Client: The target is a DUF4426 domain-containing protein from Gammaproteobacteria.

Target sequence: MLAKKASILAILVLFFSSYAMAGDLRTDDGYVIYYNALNTTMLPKEVARAYGIVRSKNRAMLNVSVRKGGEGSLLQTKAVLAKVTAQAVNLTGQLKKLDMRRIEEGNADQRAIYYIAVFSITNEEMWNFTINVEPENQAKVEEIKFRQQFFVD

Starting minibinder: SEERERIEEAAAEAKQKLKKLVKRFREKLKEKKETGDDDLDEQIDILRGSIEDYIQEYLQLKNKLAQ

A model of the two together, with the target as the first chain:
């Protein structure tokens, strides 16, 4: 009984942690690309399990959503299919090519589409990410670059 | 400012909605385990997708507040 309330509280604590980066890129033709990188421990336990993600302090997740329509909020947009690839390079030049997989949930009216990769991290490691996104039915590839430091403790 | 305050309110609302969705998702997973009812699969998928959308919305709002 108390474990359920502690689980809800633990989810809230994870969301208050500042070890996450999120951003967006709006394109000229009405797409918006949302992206974030976070420690897998910040995911709700039930969500991580449903996606086959083992939550670990030494593992992070890159999450990309490609959407169309709306203004100011992801909740007002519609998910679309895309070709998504990503890589990360640390300050010593080590390359991680991220294996992005598609997660598709719901039905045509309430479809969620996310592209995720899970990868190993070490404490205080700084990674430069490059994400390439080609929304379906577009001939243009959009490039996103961002830097993130990960903390394990 | 009024804009920062508005973003803080939206983040709190997203967080509250997320709490409710996670509780509902957990309950539906338990119901599926107990009943074996395949009709629940679509509801579970929709809840999972909604949770991911609200996680992302919350993170976007928190990022705006950090700027």
């Amino acid at each position: 009984m108390l474990a359920k309330k502690a689980s809800i509280l633990a989810i809230l604590v994870l969301f208050f942690s500042s070890y996450a980066m999120a951003g967006d890129l709006r394109t000229d033709d009405g797409y918006v690309i949302y992206y974030n990188a976070l420690n897998t421990t910040m995911l709700p336990k039930e969500v991580a399990r449903a996606y086959g993600i083992v939550r670990s302090k030494n593992r992070a997740m890159l999450n990309v959503s490609v959407r169309k329509g709306g203004e100011g909020s992801l909740l007002q947009t519609k998910a679309v299919l895309a070709k998504v690839t990503a890589q990360a390079v640390n300050l010593t030049g080590q390359l991680k090519k991220l294996d992005m997989r598609r997660i598709e949930e719901g039905n045509a009216d309430q479809r969620a589409i996310y592209y995720i990769a899970v990868f190993s991290i070490t404490n205080e490691e700084m990674w430069n990410f490059t994400i390439n996104v080609e929304p379906e039915n577009q001939a243009k590839v959009e490039e996103i670059k961002f830097r993130q430091q990960f903390f394990v403790d | 400012s009024e804009e920062r305050e508005r973003i803080e309110e939206a983040a709190a609302e997203a967080k509250q909605k997320l709490k409710k969705l996670v509780k509902r998702f957990r309950e539906k997973l338990k119901e599926k385990k107990e009943t074996g009812d395949d009709d629940l699969d679509e509801q579970i998928d929709i809840l999972r997708g909604s949770i991911e959308d609200y996680i992302q919305e919350y993170l976007q709002l928190k990022n705006k507040l950090a700027q």

Consultant: Every structure and outcome here comes from a computer prediction, with no laboratory measurement behind it.

Client: The first step is D45->S in the binder. What happens?

Consultant: D45, on helix 2, sits close to the target's E105, and both are negatively charged. The calculation strongly favors the mutation, making this the best design so far. Serine hydrogen-bonds to the target's E105 and to the backbone of G106, so a repulsion has probably given way to a good polar fit.

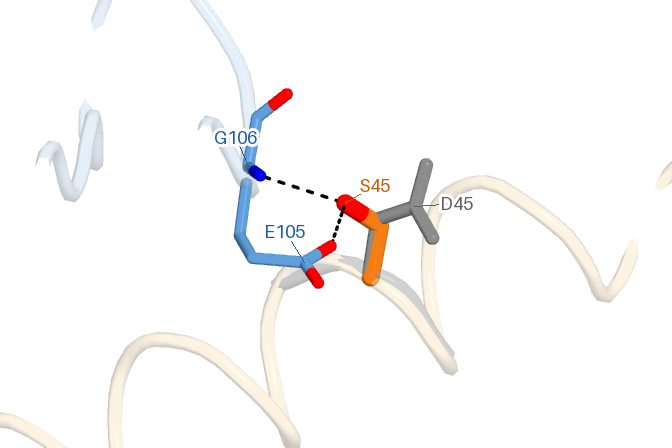
D45->S beside target E105 and G106, with the old side chain gray, the new one orange and the target's residues blue. Only one of the repeated predictions is pictured each time, with dashes for its possible hydrogen bonds; only those that persist from model to model count as bonds in the text.

Client: With S45 kept, what about L29->R?

Consultant: L29, on binder helix 1, rests against the target's E46. This step is disfavored, so leucine stays. Arginine finds no lasting partner, and binder F25 loses its contact with target V47. An opposite charge nearby does not guarantee a salt bridge, and leucine may be supporting the local packing.

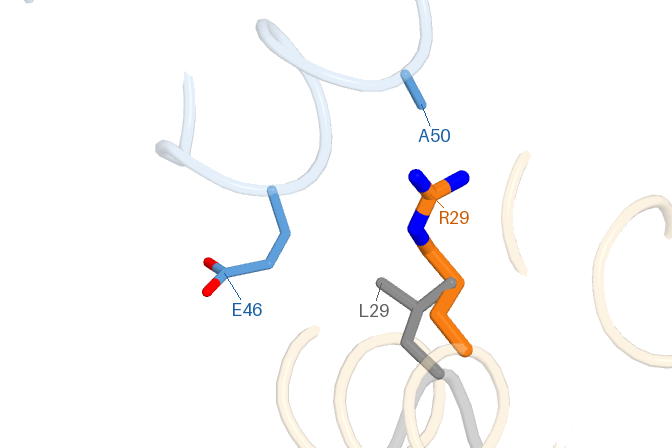
L29->R, shown with target E46 and A50.

Client: How does Y54->K fare?

Consultant: Y54, on binder helix 2, lies against L75 in a target loop. Lysine is heavily disfavored by the calculation and is dropped. The variant cannot be placed reliably on the target, so its contacts are unknown. A flexible, charged chain is presumably a poor substitute for a broad ring beside leucine.

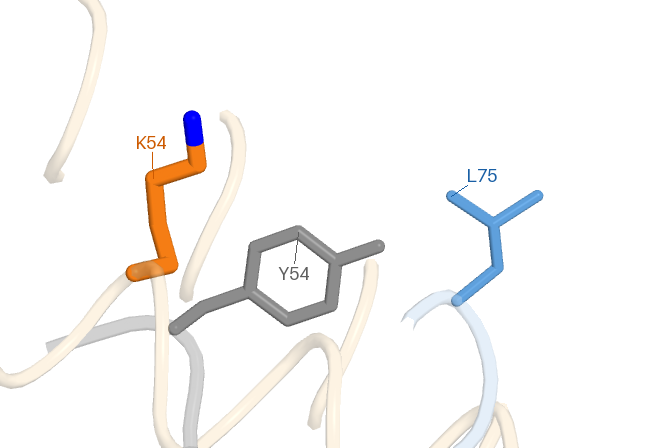
Y54->K next to target L75.

Client: And F25->I, on helix 1?

Consultant: The binder's F25 covers E46 and V47 on a target helix. The calculation strongly disfavors isoleucine, and phenylalanine remains. No dependable binding arrangement emerges. Both residues are hydrophobic, which suggests that shape matters here: a short, branched chain may not cover the same surface as a flat ring.

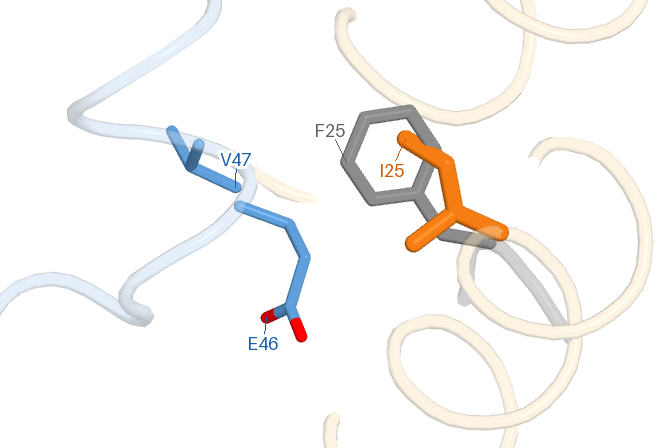
F25->I near target E46 and V47, with the variant laid onto the earlier design's pose.

Client: What does F25->G do at the same position?

Consultant: It removes the ring that touches target E46 and V47. Against the best design so far, it is disfavored by a wide margin, so F25 is kept. The binder's placement is again uncertain. Glycine has no side chain to fill the space and may also loosen the helix.

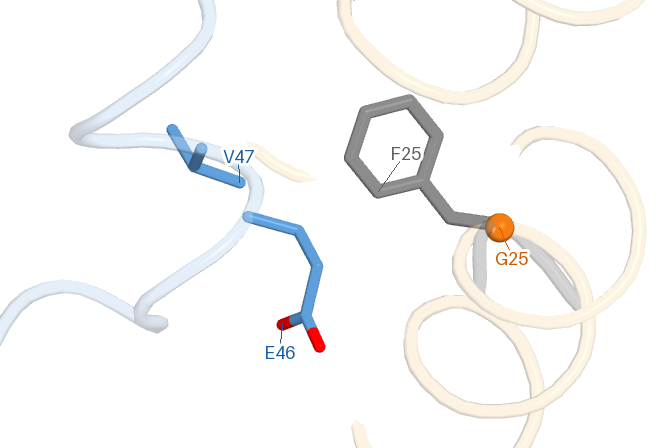
F25->G overlaid on the earlier design's pose, with target E46 and V47.

Client: What comes of E57->L?

Consultant: E57, on binder helix 2, hydrogen-bonds to the backbone of target L74 and leans on L75. The mutation is strongly disfavored and is set aside. Leucine holds no consistent contact, the binder shifts, and its I46 comes away from target Q110. Although that loop carries leucines, its backbone seems to need a polar partner.

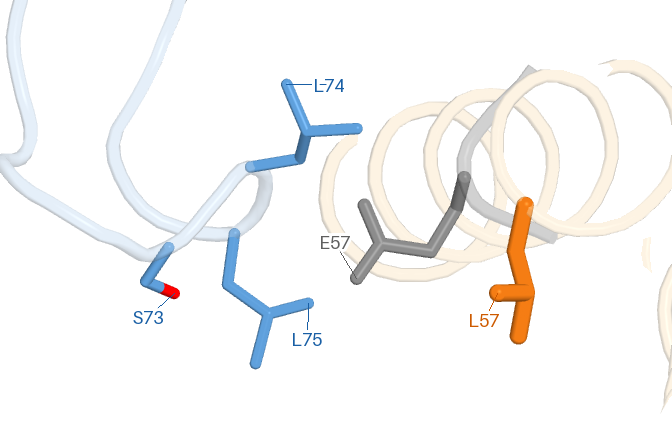
E57->L alongside target S73, L74 and L75.

Client: How about R48->I?

Consultant: R48, on binder helix 2, stretches across the target's A50, Y51 and E105 and forms a salt bridge with E105. The calculation disfavors this step sharply, so arginine stays. There is no trustworthy model of the new complex, but isoleucine lacks both the reach and the charge of arginine, and either loss could matter.

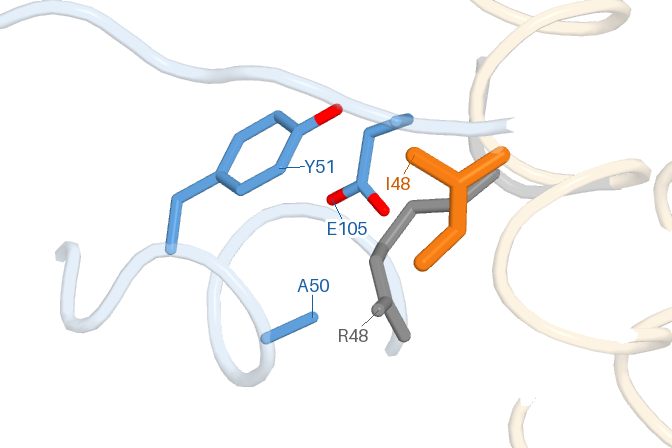
R48->I placed on the earlier design's pose, near target A50, Y51 and E105.

Client: What happens with E52->L?

Consultant: E52, midway along binder helix 2, hydrogen-bonds to the target's N63 and touches its Y114. Leucine is favored by the calculation and joins S45 in the best design so far. It nestles against target Y51 and Y114, with a backbone hydrogen bond to Y114. Those two rings probably suit a nonpolar neighbor better than a carboxylate, which is costly to take out of water.

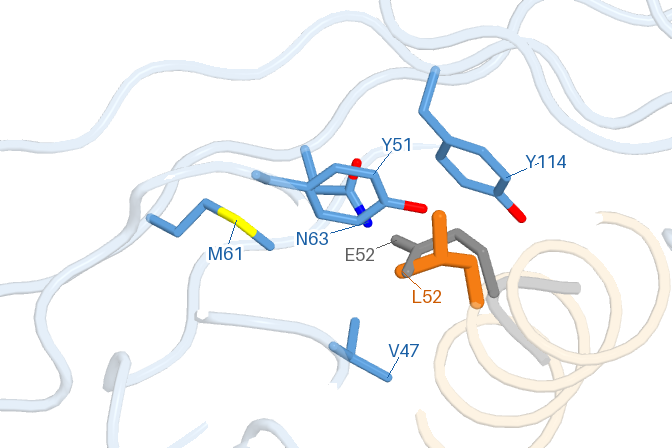
E52->L among target V47, Y51, M61, N63 and Y114.

Client: The next step pairs F25->H with S45->N. What is the result?

Consultant: Binder F25 contacts target E46 and V47, while S45 hydrogen-bonds to target E105 and G106. The pair is neither favored nor disfavored, and is not carried forward. Histidine touches only E46, and asparagine has a backbone-to-backbone bond with G106. Binder I46 trades target Q110 for N107. Histidine's flat ring may supply what isoleucine and glycine lack, though the two mutations could mask each other.

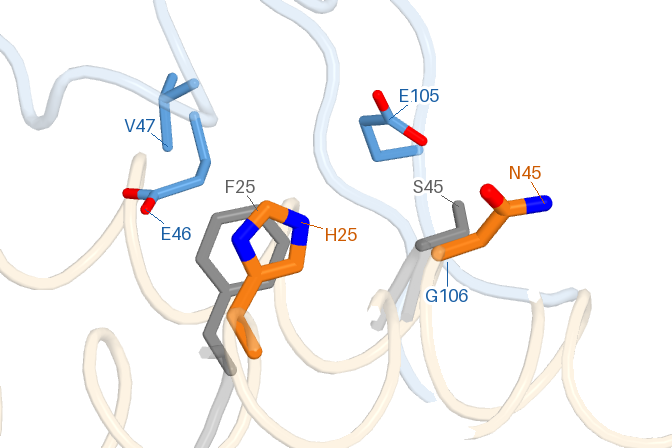
F25->H and S45->N, with target E46, V47, E105 and G106.

Client: And S45->Q by itself?

Consultant: The binder's serine again starts with hydrogen bonds to target E105 and G106. The calculation disfavors glutamine, leaving S45 in place. Only a bond between its backbone and that of G106 is present. Binder I46 also loses target G106 and Q110, and binder R48 loses target A50. Glutamine is longer than serine or asparagine and may crowd this corner.

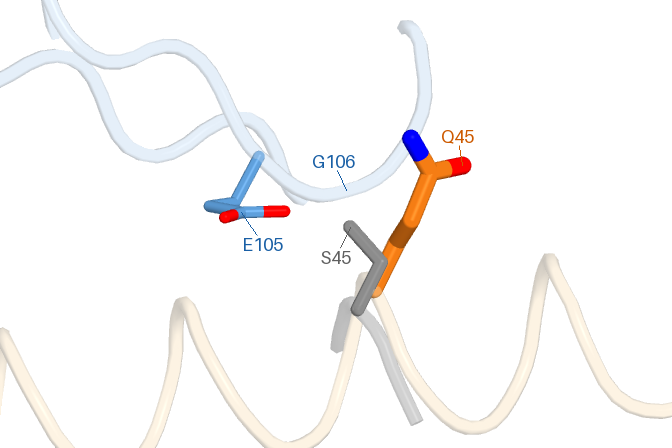
S45->Q near target E105 and G106.

Client: What does Q60->L do?

Consultant: Q60, late in binder helix 2, sits against target A22, G23 and Y34, hydrogen-bonding to D24 and the G23 backbone. The calculation is indifferent, so glutamine is retained. Leucine touches the same three residues without either hydrogen bond. Perhaps those bonds add little, or nonpolar contact makes up for them.

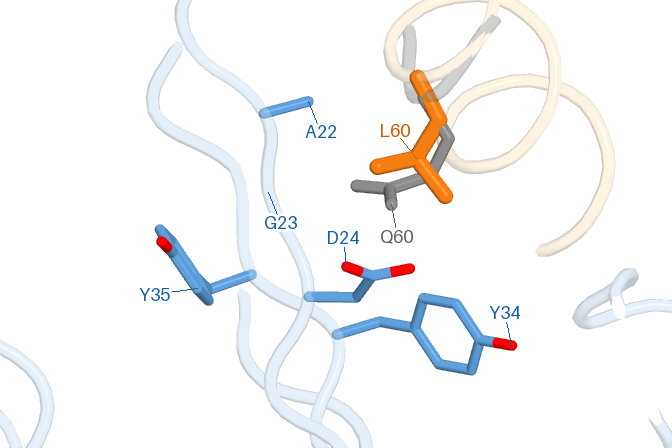
Q60->L with target A22, G23, D24, Y34 and Y35.

Client: Where does K15->Y leave things?

Consultant: K15, on binder helix 1, has no regular contact with the target. The variant comes out level with the best design so far and is not adopted. Tyrosine reaches the target's L12 and F16, but that extra contact brings no predicted gain, for reasons the contacts do not reveal.

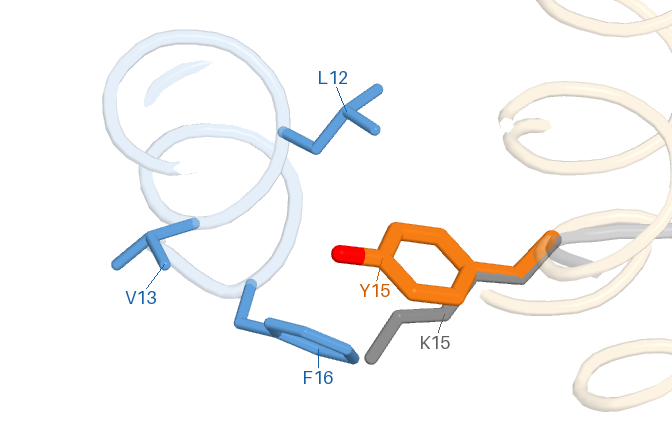
K15->Y beside target L12, V13 and F16.

Client: What about L59->F?

Consultant: L59, on binder helix 2, meets target A20 and N36. The calculation shows no real preference, and leucine stays. Phenylalanine keeps both contacts and adds target L38 and M42. Binder Q56 swaps its packing against target N36 for a hydrogen bond to target N63, binder I46 gains target N107, and binder Q60 loses its bond to target D24. The gains and losses may cancel.

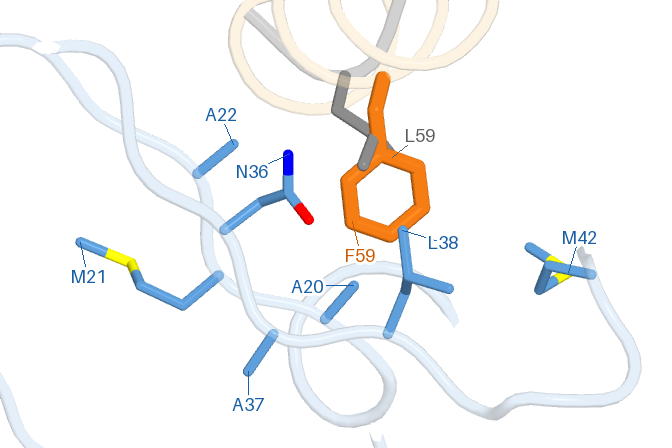
L59->F amid target residues including A20, N36, L38 and M42.

Client: How do V22->F and Q60->G do together?

Consultant: V22, on binder helix 1, touches target P44, and Q60 has its contacts with target A22, G23, D24 and Y34. The outcome is essentially unchanged, so neither mutation is kept. Phenylalanine still meets P44, glycine only grazes A22, and binder I51 loses target V47. The glutamine side chain looks dispensable, unless the larger residue at 22 compensates.

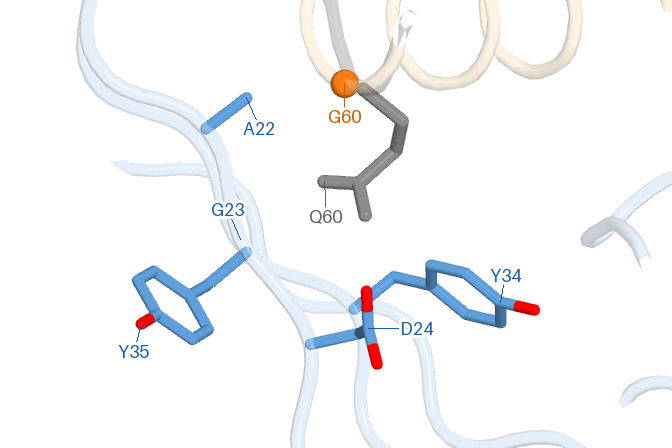
Q60->G, shown with target A22, G23, D24, Y34 and Y35.

Client: What of R48->F combined with D53->L?

Consultant: Both sit on binder helix 2 and form salt bridges, R48 with target E105 and D53 with target R67. R48 also lies along the target's V47, A50 and Y51, while D53 touches its L74 and hydrogen-bonds to Y114. This step is strongly disfavored by the calculation and is discarded.

The binder shifts, putting phenylalanine against target V47, Y51, I103 and I116, and leucine against target R67, L74 and L75. Despite some new contacts elsewhere, binder S45 loses its bond to target G106, and binder L52 loses target Y51 and its backbone bond to Y114. Removing two charge pairs is a plausible cause, but the cost cannot be divided between the mutations.

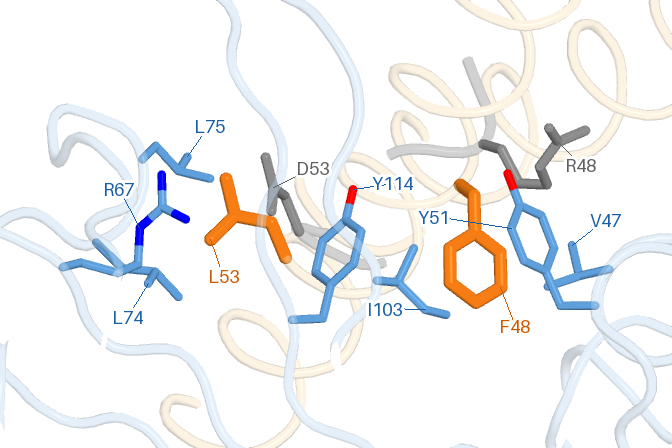
R48->F and D53->L among target V47, Y51, R67, L74, L75, I103 and Y114.

Client: And V22->N with I46->T?

Consultant: Binder V22 rests on target P44, and I46, on helix 2, meets target loop residues G106 and Q110. The calculation rates the pair about the same, so the best design so far stands. Asparagine maintains the P44 contact, threonine just brushes target G106, N107 and Q110, and binder Q60 loses its bond to target D24. Neither position appears to demand a hydrophobic residue.

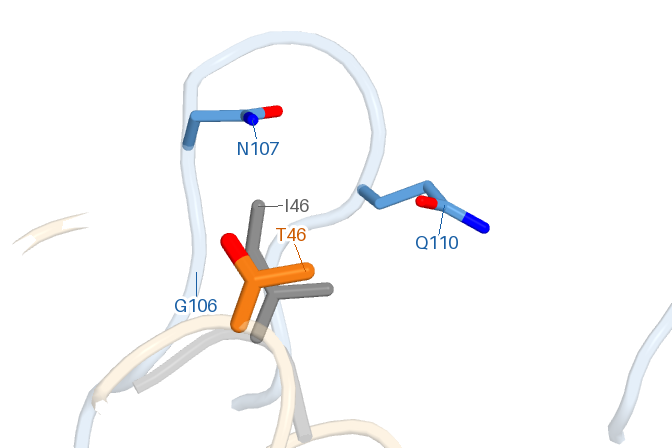
I46->T next to target G106, N107 and Q110.

Client: What happens when Q56->M accompanies Q60->L?

Consultant: Q56, on binder helix 2, contacts target Y34, N36 and L74, with hydrogen bonds to N36 and the Y35 backbone. Binder Q60 touches target A22, G23 and Y34 and bonds to G23 and D24. The calculation favors the pair, and both enter the best design so far.

Methionine lies against target Y34, Y35, N36 and L74, and leucine against A22, G23 and Y34. Since Q60->L alone is neutral, the gain probably depends on methionine, by itself or together with leucine. Its flexible, nonpolar chain may fit well between the target's tyrosines and L74.

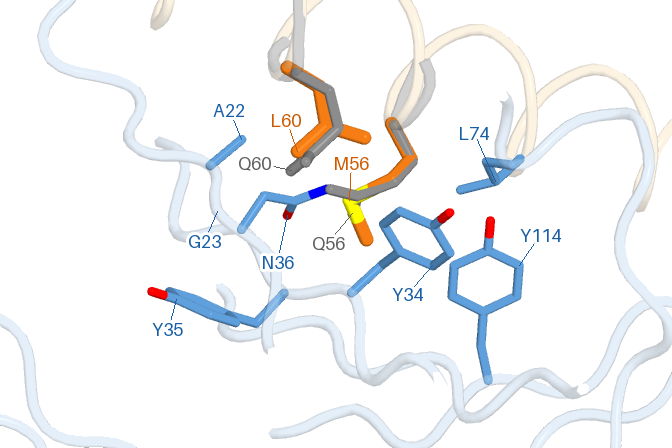
Q56->M and Q60->L with target A22, G23, Y34, Y35, N36, L74 and Y114.

Client: How do R48->W and N63->W fare in that binder?

Consultant: R48 has its salt bridge to target E105 and contacts with A50 and Y51. The binder's N63, near the end of helix 2, touches target A22 and hydrogen-bonds to its backbone. The combination is disfavored, and neither mutation is retained.

W48 covers target V47, A50, Y51 and E105 and hydrogen-bonds to E105, while W63 preserves the A22 interactions and adds target M21. Some other contacts form, but binder L29 and I46 lose target E46 and Q110, respectively. The missing salt bridge may contribute, as in the other replacements of R48, although W63 could share the cost.

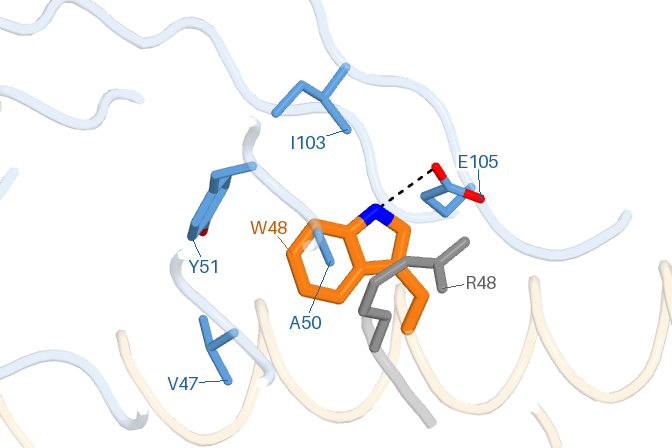
R48->W near target V47, A50, Y51, I103 and E105.

Client: Which design is best overall?

Consultant: The one carrying D45->S, E52->L, Q56->M and Q60->L. The calculation strongly favors it over the start, and its interface is predicted with confidence.

Final sequence: SEERERIEEAAAEAKQKLKKLVKRFREKLKEKKETGDDDLDEQISILRGSILDYIMEYLLLKNKLAQ

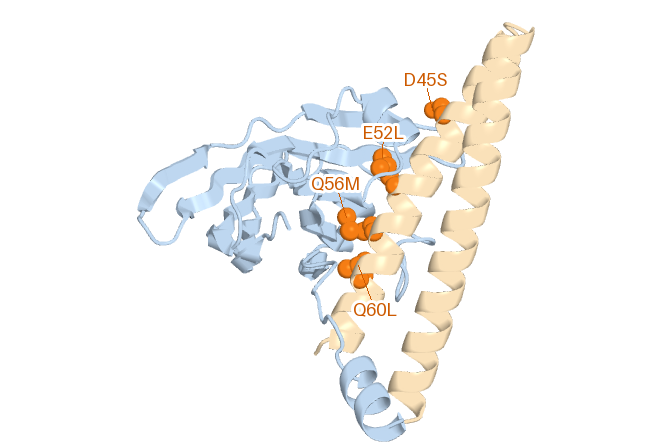
The whole final complex, with the target pale blue, the binder pale orange and the side chains that differ from the start as orange spheres.

Client: So what does this target want from a binder?

Consultant: The predictions favor an interface carried mainly by binder helix 2. They prefer a small, neutral hydrogen-bonding residue at 45 beside target E105, leucine at 52 against target Y51 and Y114, and methionine at 56 near target Y34 and L74, seen together with leucine at 60. They also favor keeping binder R48 and D53 opposite target E105 and R67, though D53 is only changed as part of a pair. Binder Y54 and E57 suit the target loop around L75. On helix 1, a flat ring at 25 and leucine at 29 suit the target helix bearing E46 and V47.

Binder positions 15, 22, 46, 59 and 60 look more tolerant. The predictions argue against a negative charge or a long side chain at 45, losing the ring at 25, and placing a positive charge at 29 or 54. They also caution against making every contact hydrophobic: leucine in place of glutamate is favored at 52 and strongly disfavored at 57, so each side chain has to match the patch of target it faces.